# Mutating a nanobody against an LprI-like domain

The binder covers a mostly helical surface, edged by loops, on a lysozyme inhibitor LprI-like N-terminal domain-containing protein from Oxalobacteraceae. Hydrophobic side chains lie among acidic ones here, and the 121-residue nanobody meets them with its CDR loops and framework.

Target sequence: MKKITLLFLALLPFSAFAQQIDPCIGKGSAQEMSACAKEEYKKASTKLDSTYQALQAQMPAKDVAGIPYPAVKKQLKLAQQAWSGFVEQDCKTINIYNTGSVLQDVEYFSCMRLHAVHRTADLEQFLSRREKAK

Starting nanobody: QVQLQESGGGVVGPGGSLRLACAFSGRTFSSYYMAWFRQTPGEERDFVAAITPSGDSTSYGDFVEGRFTITRDNAKNTVNLQMNFLKPEDTADYYCAALGYTSYGRLQSYWGQGTQVTVSS

Folding the sequences together gives this model.
């Protein structure tokens, strides 16, 4: 008699992927954590800026396939300016809330980084949709 | 919603030992980094130790010099700081902190009320 061996496919839970070590928490002193968080924000901000510039550069200077790209490019610029203004105020709220905490700057730069990462993803998704010209 | 309560502080002679505990109440303790800081009057809080959510990695402030050990028990929602070979310079208020991401992806920190450690001859 052959025994049926059930192969358990080990599915990595989504929480295991989300449990990757934050590169800055536990880095050492609060100052070292803050410096790390600021640097991670700078990396995310640089990637966002290059993604935005690449998106602008890839769009034509004229209407193509019924898409008014000059108007799209203008509106995207206004959206990016508004987004930047919002993020500045939103993360300043977190900063002021944490007045007196040695982790104040850690939370502030984490807020700034989070917004930059999310905006980068939004801009990348925007590009994939334009491939479906009407 | 997250609350932290330290205990185990007290008075001990030089070279003695104390074991601090931090009780976590709230959801999803196993998703939080846990840390200890200490503070003397008029100074900023100094980093003492931190431990990852799973407990698989730890870090320590330079002044610890191998004398302290941070551990966690995710089944009991506790973190501990074993302090050995205590020196007068270790006299401070010791604070437990939790750092974690909210469901919206924001990093937040939470603090306990502190427990006093006094090392005197």
């Amino acid at each position: 008699m052959k025994k049926i061996t059930l192969l358990f496919l080990a599915l990595l839970p989504f929480s295991a992927f989300a449990q990757q070590i934050d590169p800055c928490i536990g880095k050492g002193s609060a100052q070292e954590m803050s410096a790390c968080a600021k640097e991670e924000y700078k990396k995310a901000s640089t990637k966002l800026d290059s993604t935005y510039q690449a998106l602008q550069a890839q769009m034509p200077a004229k209407d193509v396939a019924g898409i008014p790209y000059p108007a799209v490019k203008k509106q995207l610029k206004l959206a990016q300016q508004a987004w930047s203004g919002f993020v500045e105020q939103d993360c300043k709220t977190i900063n002021i809330y944490n007045t007196g905490s040695v982790l104040q700057d850690v939370e502030y730069f984490s807020c700034m980084r989070l917004h930059a990462v999310h905006r980068t993803a939004d801009l990348e998704q925007f590009l994939s949709r334009r491939e479906k010209a009407k | 919603q997250v609350q932290l309560q330290e205990s185990g502080g007290g008075v001990v002679g030089p070279g003695g030992s104390l074991r601090l505990a931090c009780a976590f109440s709230g959801r999803t303790f196993s998703s939080y980094y846990m840390a200890w800081f200490r503070q003397t009057p008029g100074e900023e809080r100094d980093f003492v130790a931190a431990i990852t959510p799973s407990g698989d990695s730890t870090s320590y402030g330079d002044f610890v010099e191998g004398r302290f050990t941070i551990t966690r028990d995710n089944a009991k929602n506790t973190v501990n700081l074993q302090m050995n070979f205590l020196k007068p310079e270790d006299t401070a208020d010791y604070y437990c902190a939790a750092l974690g991401y909210t469901s919206y992806g924001r990093l937040q920190s939470y603090w306990g009320q502190g427990t006093q450690v006094t090392v005197s001859s």

All structures and binding outcomes here are computed rather than measured. Numbering is sequential along each chain, with no antibody scheme. Each round mutates the parent sequence, the best design so far, and is compared with it.

## Round 1: L99Y and L107S

With L99Y and L107S adopted, the nanobody is predicted to bind far more loosely. In the parent, both CDR3 leucines rest against target Ile25, with Leu99 also reaching target Leu103 and Leu107 reaching target Ser110. The variant has no reliable pose. Either change could disrupt this hydrophobic cluster, and neither is kept.

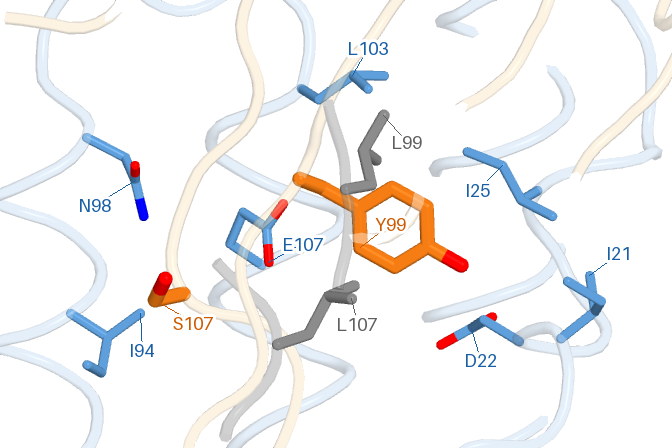
L99Y and L107S near target Ile25 and Leu103, with old side chains gray, new ones orange and target residues blue. These views use one predicted model apiece and draw its polar contacts as dashes; the description keeps to bonds found in a majority of the models.

## Round 2: Q108N

From what the model says, Q108N likely enhances binding. This CDR3 residue only grazes target Glu107 before and after, so its own contacts do not explain the gain. Elsewhere, binder Tyr104 newly settles against target Leu114 and His118, perhaps through a loop adjustment. Q108N enters the parent sequence.

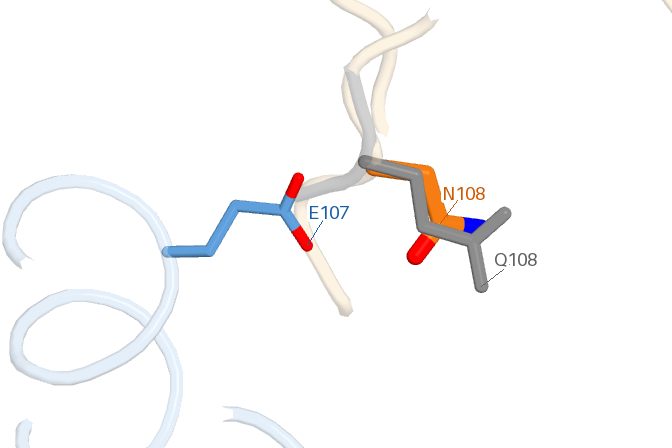
Q108N beside target Glu107.

## Round 3: S109R

For S109R, predicted affinity is flagged sharply down. Binder Ser109 in CDR3 touches target Leu103 and hydrogen-bonds to target Glu107 through both backbone and side chain. Arginine leaves the complex without a dependable pose. Although its charge complements glutamate, its long side chain may not suit that short-range geometry. Serine stays.

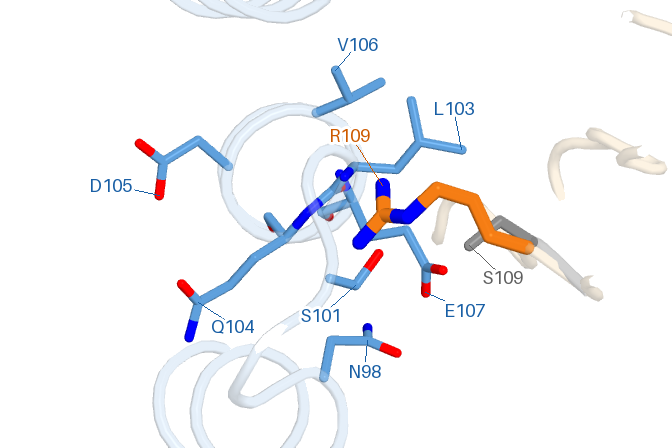
S109R laid onto the earlier design's pose, near target Leu103 and Glu107.

## Round 4: P53I and Y104F

P53I with Y104F is likely a major setback. Binder Pro53 in CDR2 has no consistent target contact, while Tyr104 in CDR3 lies against target Leu114 and His118 and hydrogen-bonds to the latter. No trustworthy complex emerges. Losing either the hydroxyl or proline's backbone constraint could be responsible, and both mutations are dropped.

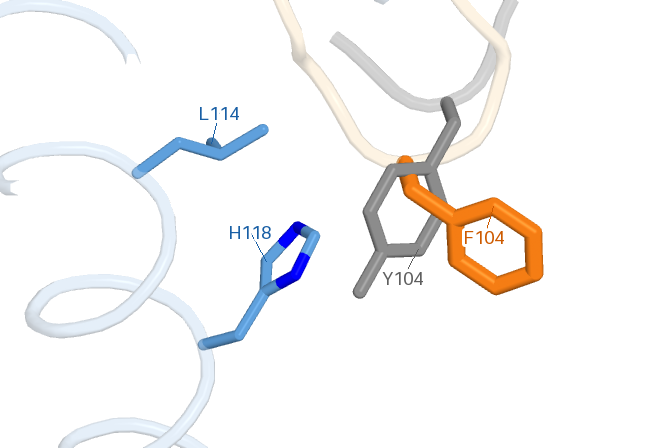
Y104F with target Leu114 and His118.

## Round 5: Y101R and G105R

Once Y101R and G105R are in CDR3, modelled binding is much looser. Binder Tyr101 contacts target Gln19 and hydrogen-bonds to target Asp22, while Gly105 only brushes target Gln19 and Leu114. The variant cannot be placed reliably, suggesting that added positive charge is not enough on this acidic surface. The parent stands.

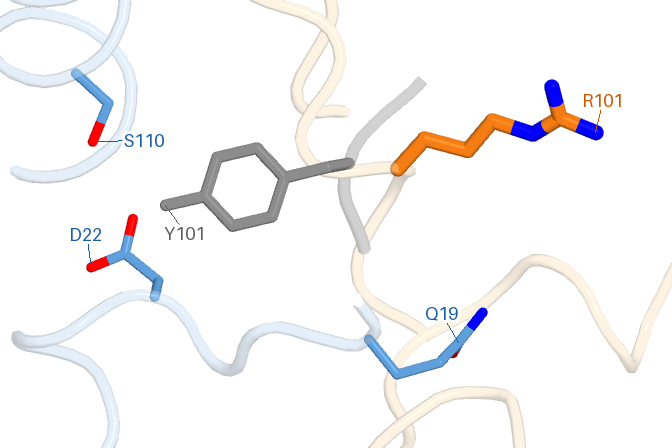
Y101R near target Gln19, Asp22 and Ser110.

## Round 6: R106Y and N108Q

The model suggests that R106Y with N108Q strengthens binding. Binder Arg106 in CDR3 forms a salt bridge with target Asp90 and touches target Leu114. Tyrosine hydrogen-bonds to Asp90 instead and lays its ring against target Ile94, Cys111 and Leu114, apparently serving both the polar and hydrophobic parts of the site. Binder residue 108 still just skims target Glu107.

This becomes the parent sequence. Since N108Q undoes the earlier mutation, R106Y alone separates it from the start.

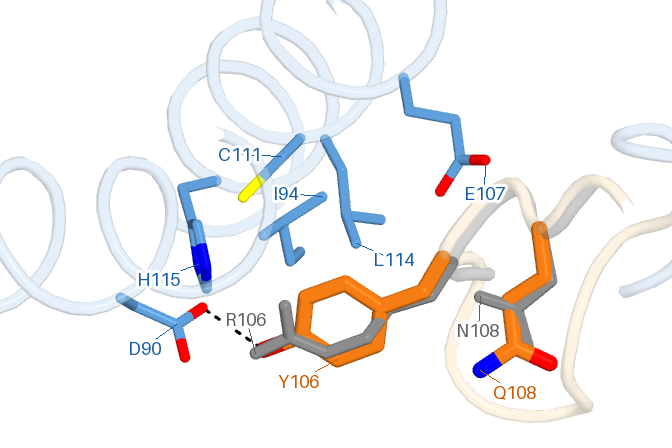
R106Y and N108Q with target Asp90, Ile94, Glu107, Cys111 and Leu114.

## Round 7: G105K and S109V

With G105K and S109V, expected affinity falls steeply. Binder Lys105 reaches target His118, and Val109 touches target Leu103 and Glu107, but the hydrogen bonds from position 109 disappear. Binder Tyr104 and Tyr106 both leave target Leu114, while Tyr101 gains contacts with target Leu114 and Arg113. This rearrangement seems a poor trade, and the pair is discarded.

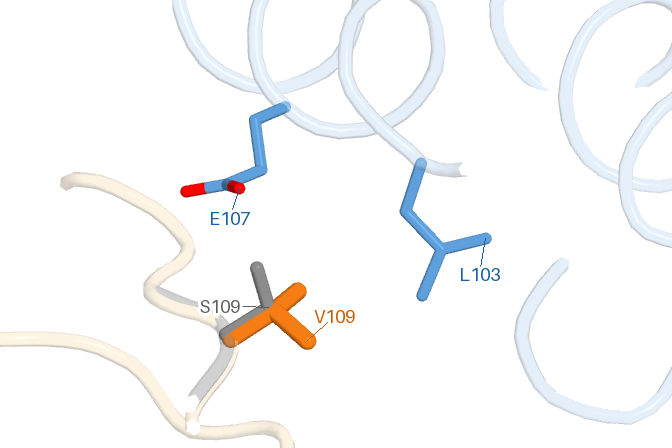
S109V with target Leu103 and Glu107.

## Round 8: Y101W and L107R

Y101W with L107R is likely a large step backward in predicted binding. Tryptophan lacks the hydroxyl that binder Tyr101 offers target Asp22, and arginine brings a charge to where Leu107 meets target Ile25. With no credible pose, the two effects cannot be separated. Neither carries forward.

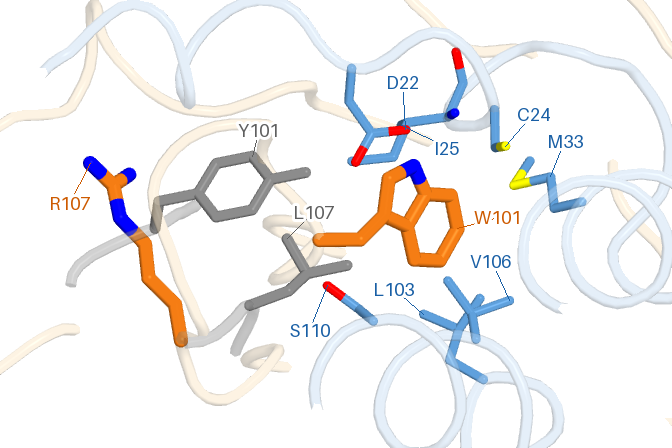
Y101W and L107R laid onto the earlier design's pose, near target Asp22, Ile25 and Ser110.

## Round 9: L107H

Once L107H is adopted, the binder is expected to hold the target far more loosely. This mutation alone leaves the pose unresolved. Leucine's contact with target Ile25 and Ser110 probably depends on a nonpolar, branched shape that a flat, polar ring cannot copy. Leucine stays.

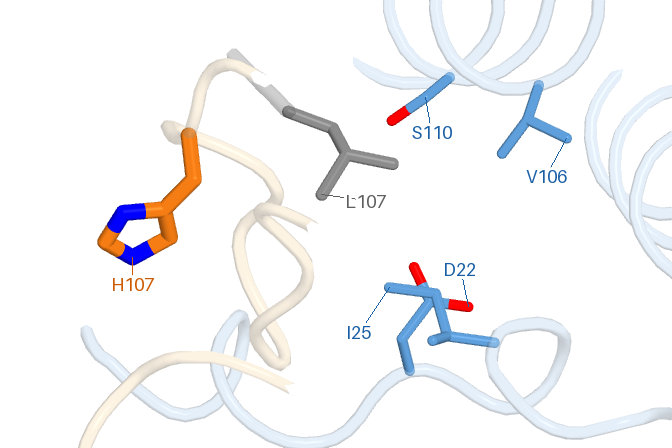
L107H laid onto the earlier design's pose, near target Ile25 and Ser110.

## Round 10: A50P and Y106S

By the model's account, A50P with Y106S greatly diminishes binding. Binder Pro50 in CDR2 sits closer against target Gly26 than alanine does. However, Ser106 merely grazes target Ile94, giving up the Asp90 hydrogen bond and the ring's packing. Binder Tyr33 also loses contacts with target Gln20 and Asp22. Either mutation may contribute, and the parent remains.

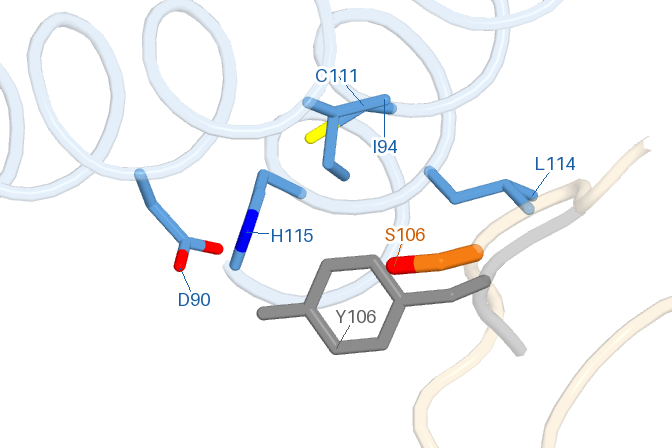
Y106S near target Asp90, Ile94, Cys111 and Leu114.

## Round 11: L99F

L99F sends predicted affinity sharply down. Binder Leu99 fits against target Ile25 and Leu103, whereas phenylalanine yields no convincing pose. Both are hydrophobic, so the likely problem is bulk or shape, consistent with the earlier tyrosine variant. The mutation is dropped.

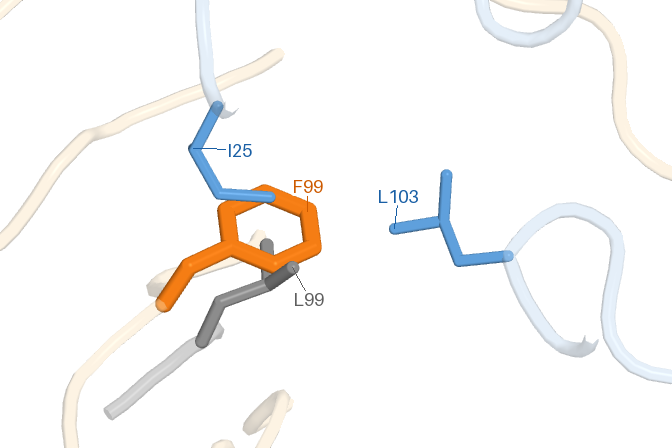
L99F with target Ile25 and Leu103.

## Round 12: Q108Y and S109H

Q108Y with S109H is likely a wash. Binder Tyr108 stays as marginal to target Glu107 as glutamine is. His109 preserves both hydrogen bonds to Glu107, adds one to target Ser101 and touches target Leu103. A larger residue can apparently fit here if those bonds survive. With no clear predicted gain, the parent is retained.

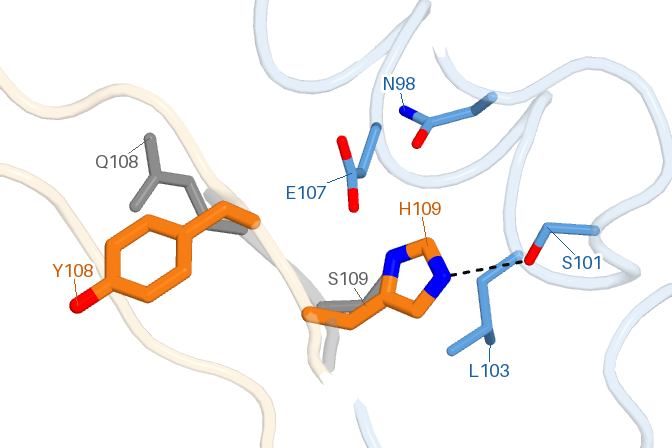
S109H and Q108Y with target Ser101, Leu103 and Glu107.

## Round 13: Q108I

With Q108I in place, the nanobody is predicted to bind more loosely. Both side chains make only glancing contact with target Glu107, so local contacts offer no explanation. Binder Tyr33 loses its hydrogen bond to the backbone of target Gln20, hinting at an indirect effect. Glutamine stays.

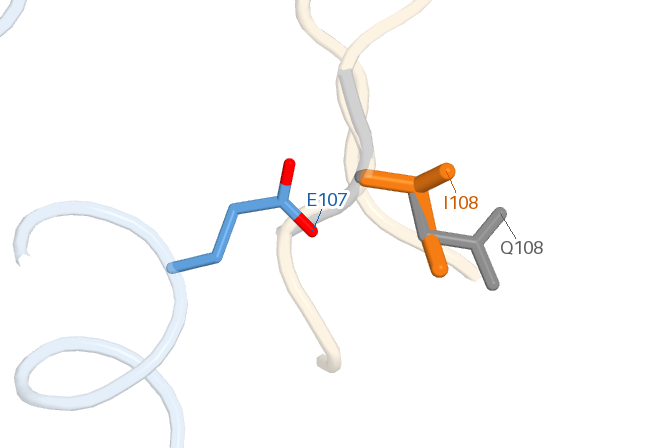
Q108I beside target Glu107.

## Round 14: Y33V

The model indicates that Y33V greatly weakens binding. Binder Tyr33 in CDR1 hydrogen-bonds to the backbone of target Gln20 and Asp22 and leans on target Asp22 and Ile25. Valine touches only target Ile21. The pose shifts, adding framework contacts but breaking the bond from binder Ser59 to target Gly26. Tyrosine seems to anchor the orientation, and is retained.

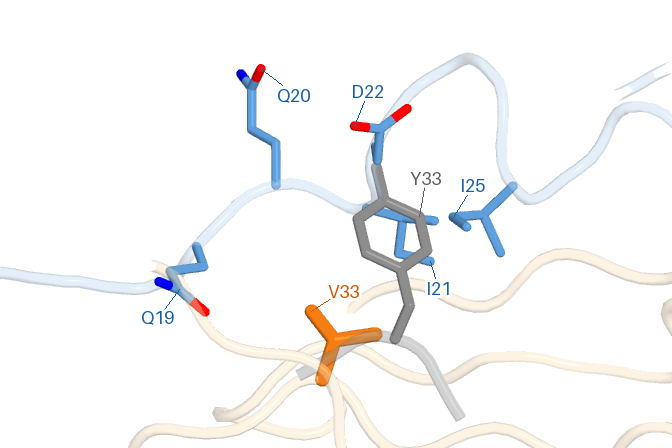
Y33V near target Gln20, Ile21, Asp22 and Ile25.

## Round 15: G100R

For G100R, computed affinity is flagged far lower. Binder Gly100 has no lasting target contact and the variant has no reliable pose, so contacts do not explain the loss. CDR3 may need glycine's small size or backbone freedom here. Glycine stays.

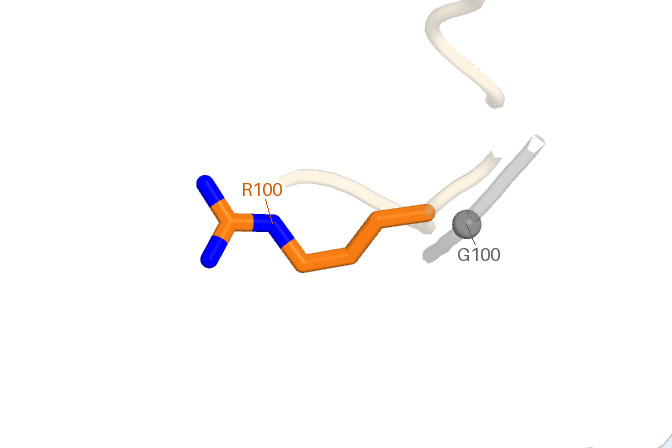
G100R, with no target residue close enough to be drawn.

## Round 16: Y106H

Y106H is likely a severe setback. Histidine only brushes target Asp90, Ile94, Cys111 and His115, without tyrosine's hydrogen bond, and binder Tyr104 loses its packing against target Leu114 and His118. The smaller ring probably cannot span the site. Tyrosine stays.

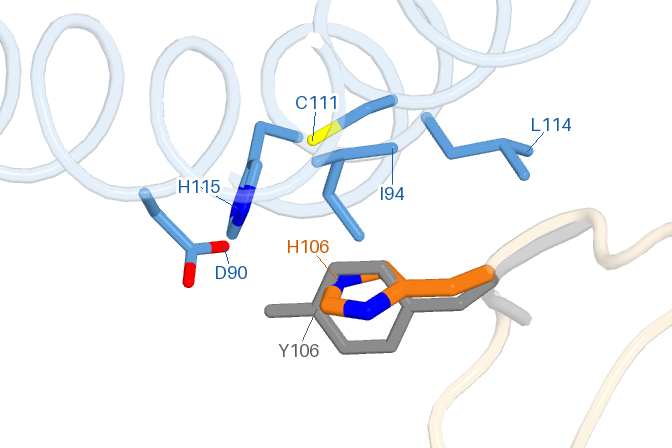
Y106H near target Asp90, Ile94, Cys111, Leu114 and His115.

## Round 17: Y33T and Y106D

Once Y33T and Y106D are adopted, predicted binding is far looser. The parent's tyrosines link to target Asp22 and Asp90 respectively, and without them no dependable complex forms in the model. Threonine may be too short, and aspartate may repel target Asp90. Both are discarded.

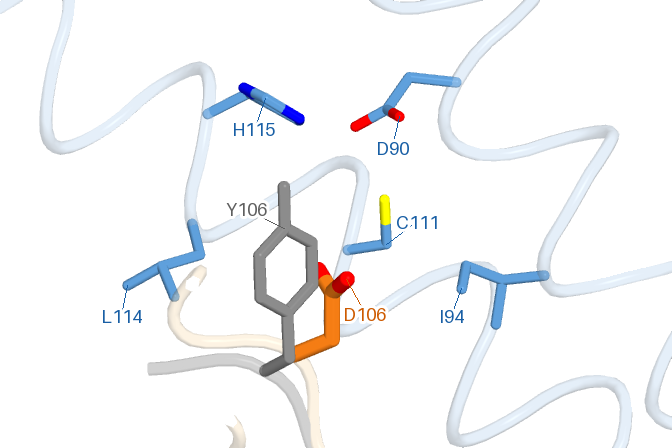
Y106D near target Asp90, Ile94, Cys111 and Leu114.

## Round 18: Y101F and L107W

From what the model says, Y101F with L107W likely diminishes binding greatly. Phenylalanine removes the hydroxyl facing target Asp22, while tryptophan may crowd target Ile25 and Ser110. The pose is too uncertain to show which matters more, and the parent stands.

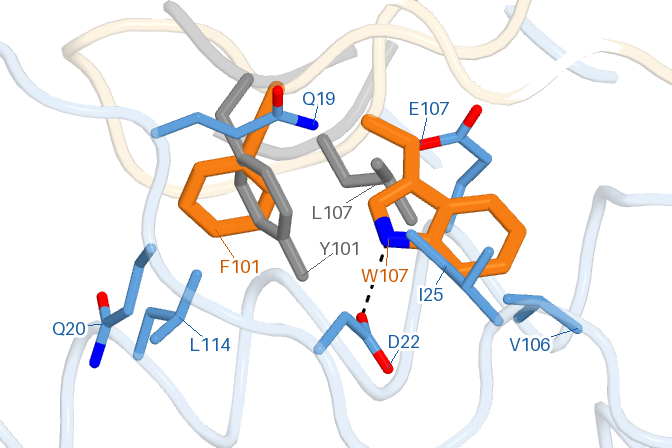
L107W and Y101F near target Asp22, Ile25 and Glu107.

## The final design

The round 6 design is the best overall. R106Y is its only difference from the start, and it is predicted to bind far better.

Final nanobody: QVQLQESGGGVVGPGGSLRLACAFSGRTFSSYYMAWFRQTPGEERDFVAAITPSGDSTSYGDFVEGRFTITRDNAKNTVNLQMNFLKPEDTADYYCAALGYTSYGYLQSYWGQGTQVTVSS

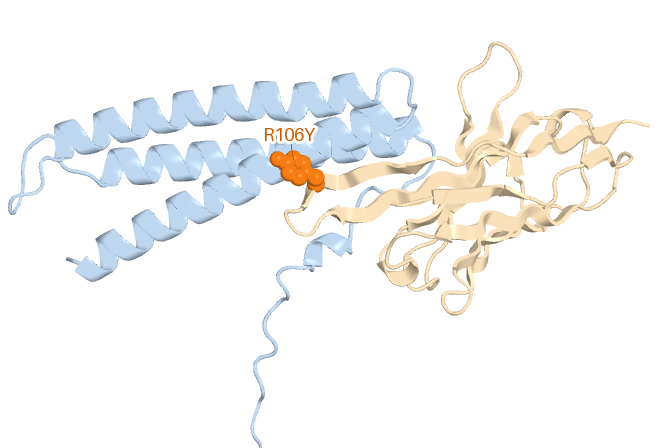
The final complex, with the target pale blue, the binder pale orange and the changed side chain as orange spheres.

## What this target wants

The predictions favor tyrosine at binder position 106, bonding to target Asp90 while covering target Ile94, Cys111 and Leu114, and at position 33, holding the target backbone at Gln20 and Asp22. Binder Tyr101 and Tyr104 also combine packing with hydrogen bonds, to target Asp22 and His118 respectively, though neither is mutated alone.

Around target Ile25, the predictions favor leucines at binder positions 99 and 107. Position 109 appears to need hydrogen bonds to target Glu107, which serine or histidine supplies. Binder Phe37, Arg45 and Trp111 cover target Val102, Phe47 meets target Met33, and Ser59 bonds to target Gly26, though none of these is varied.

The modelled outcomes argue against rings in place of the two leucines, smaller residues at binder positions 33 and 106, and arginines added to CDR3 merely to match the target's acids. Even binder positions with little direct contact, such as 100 and 108, can change predicted binding.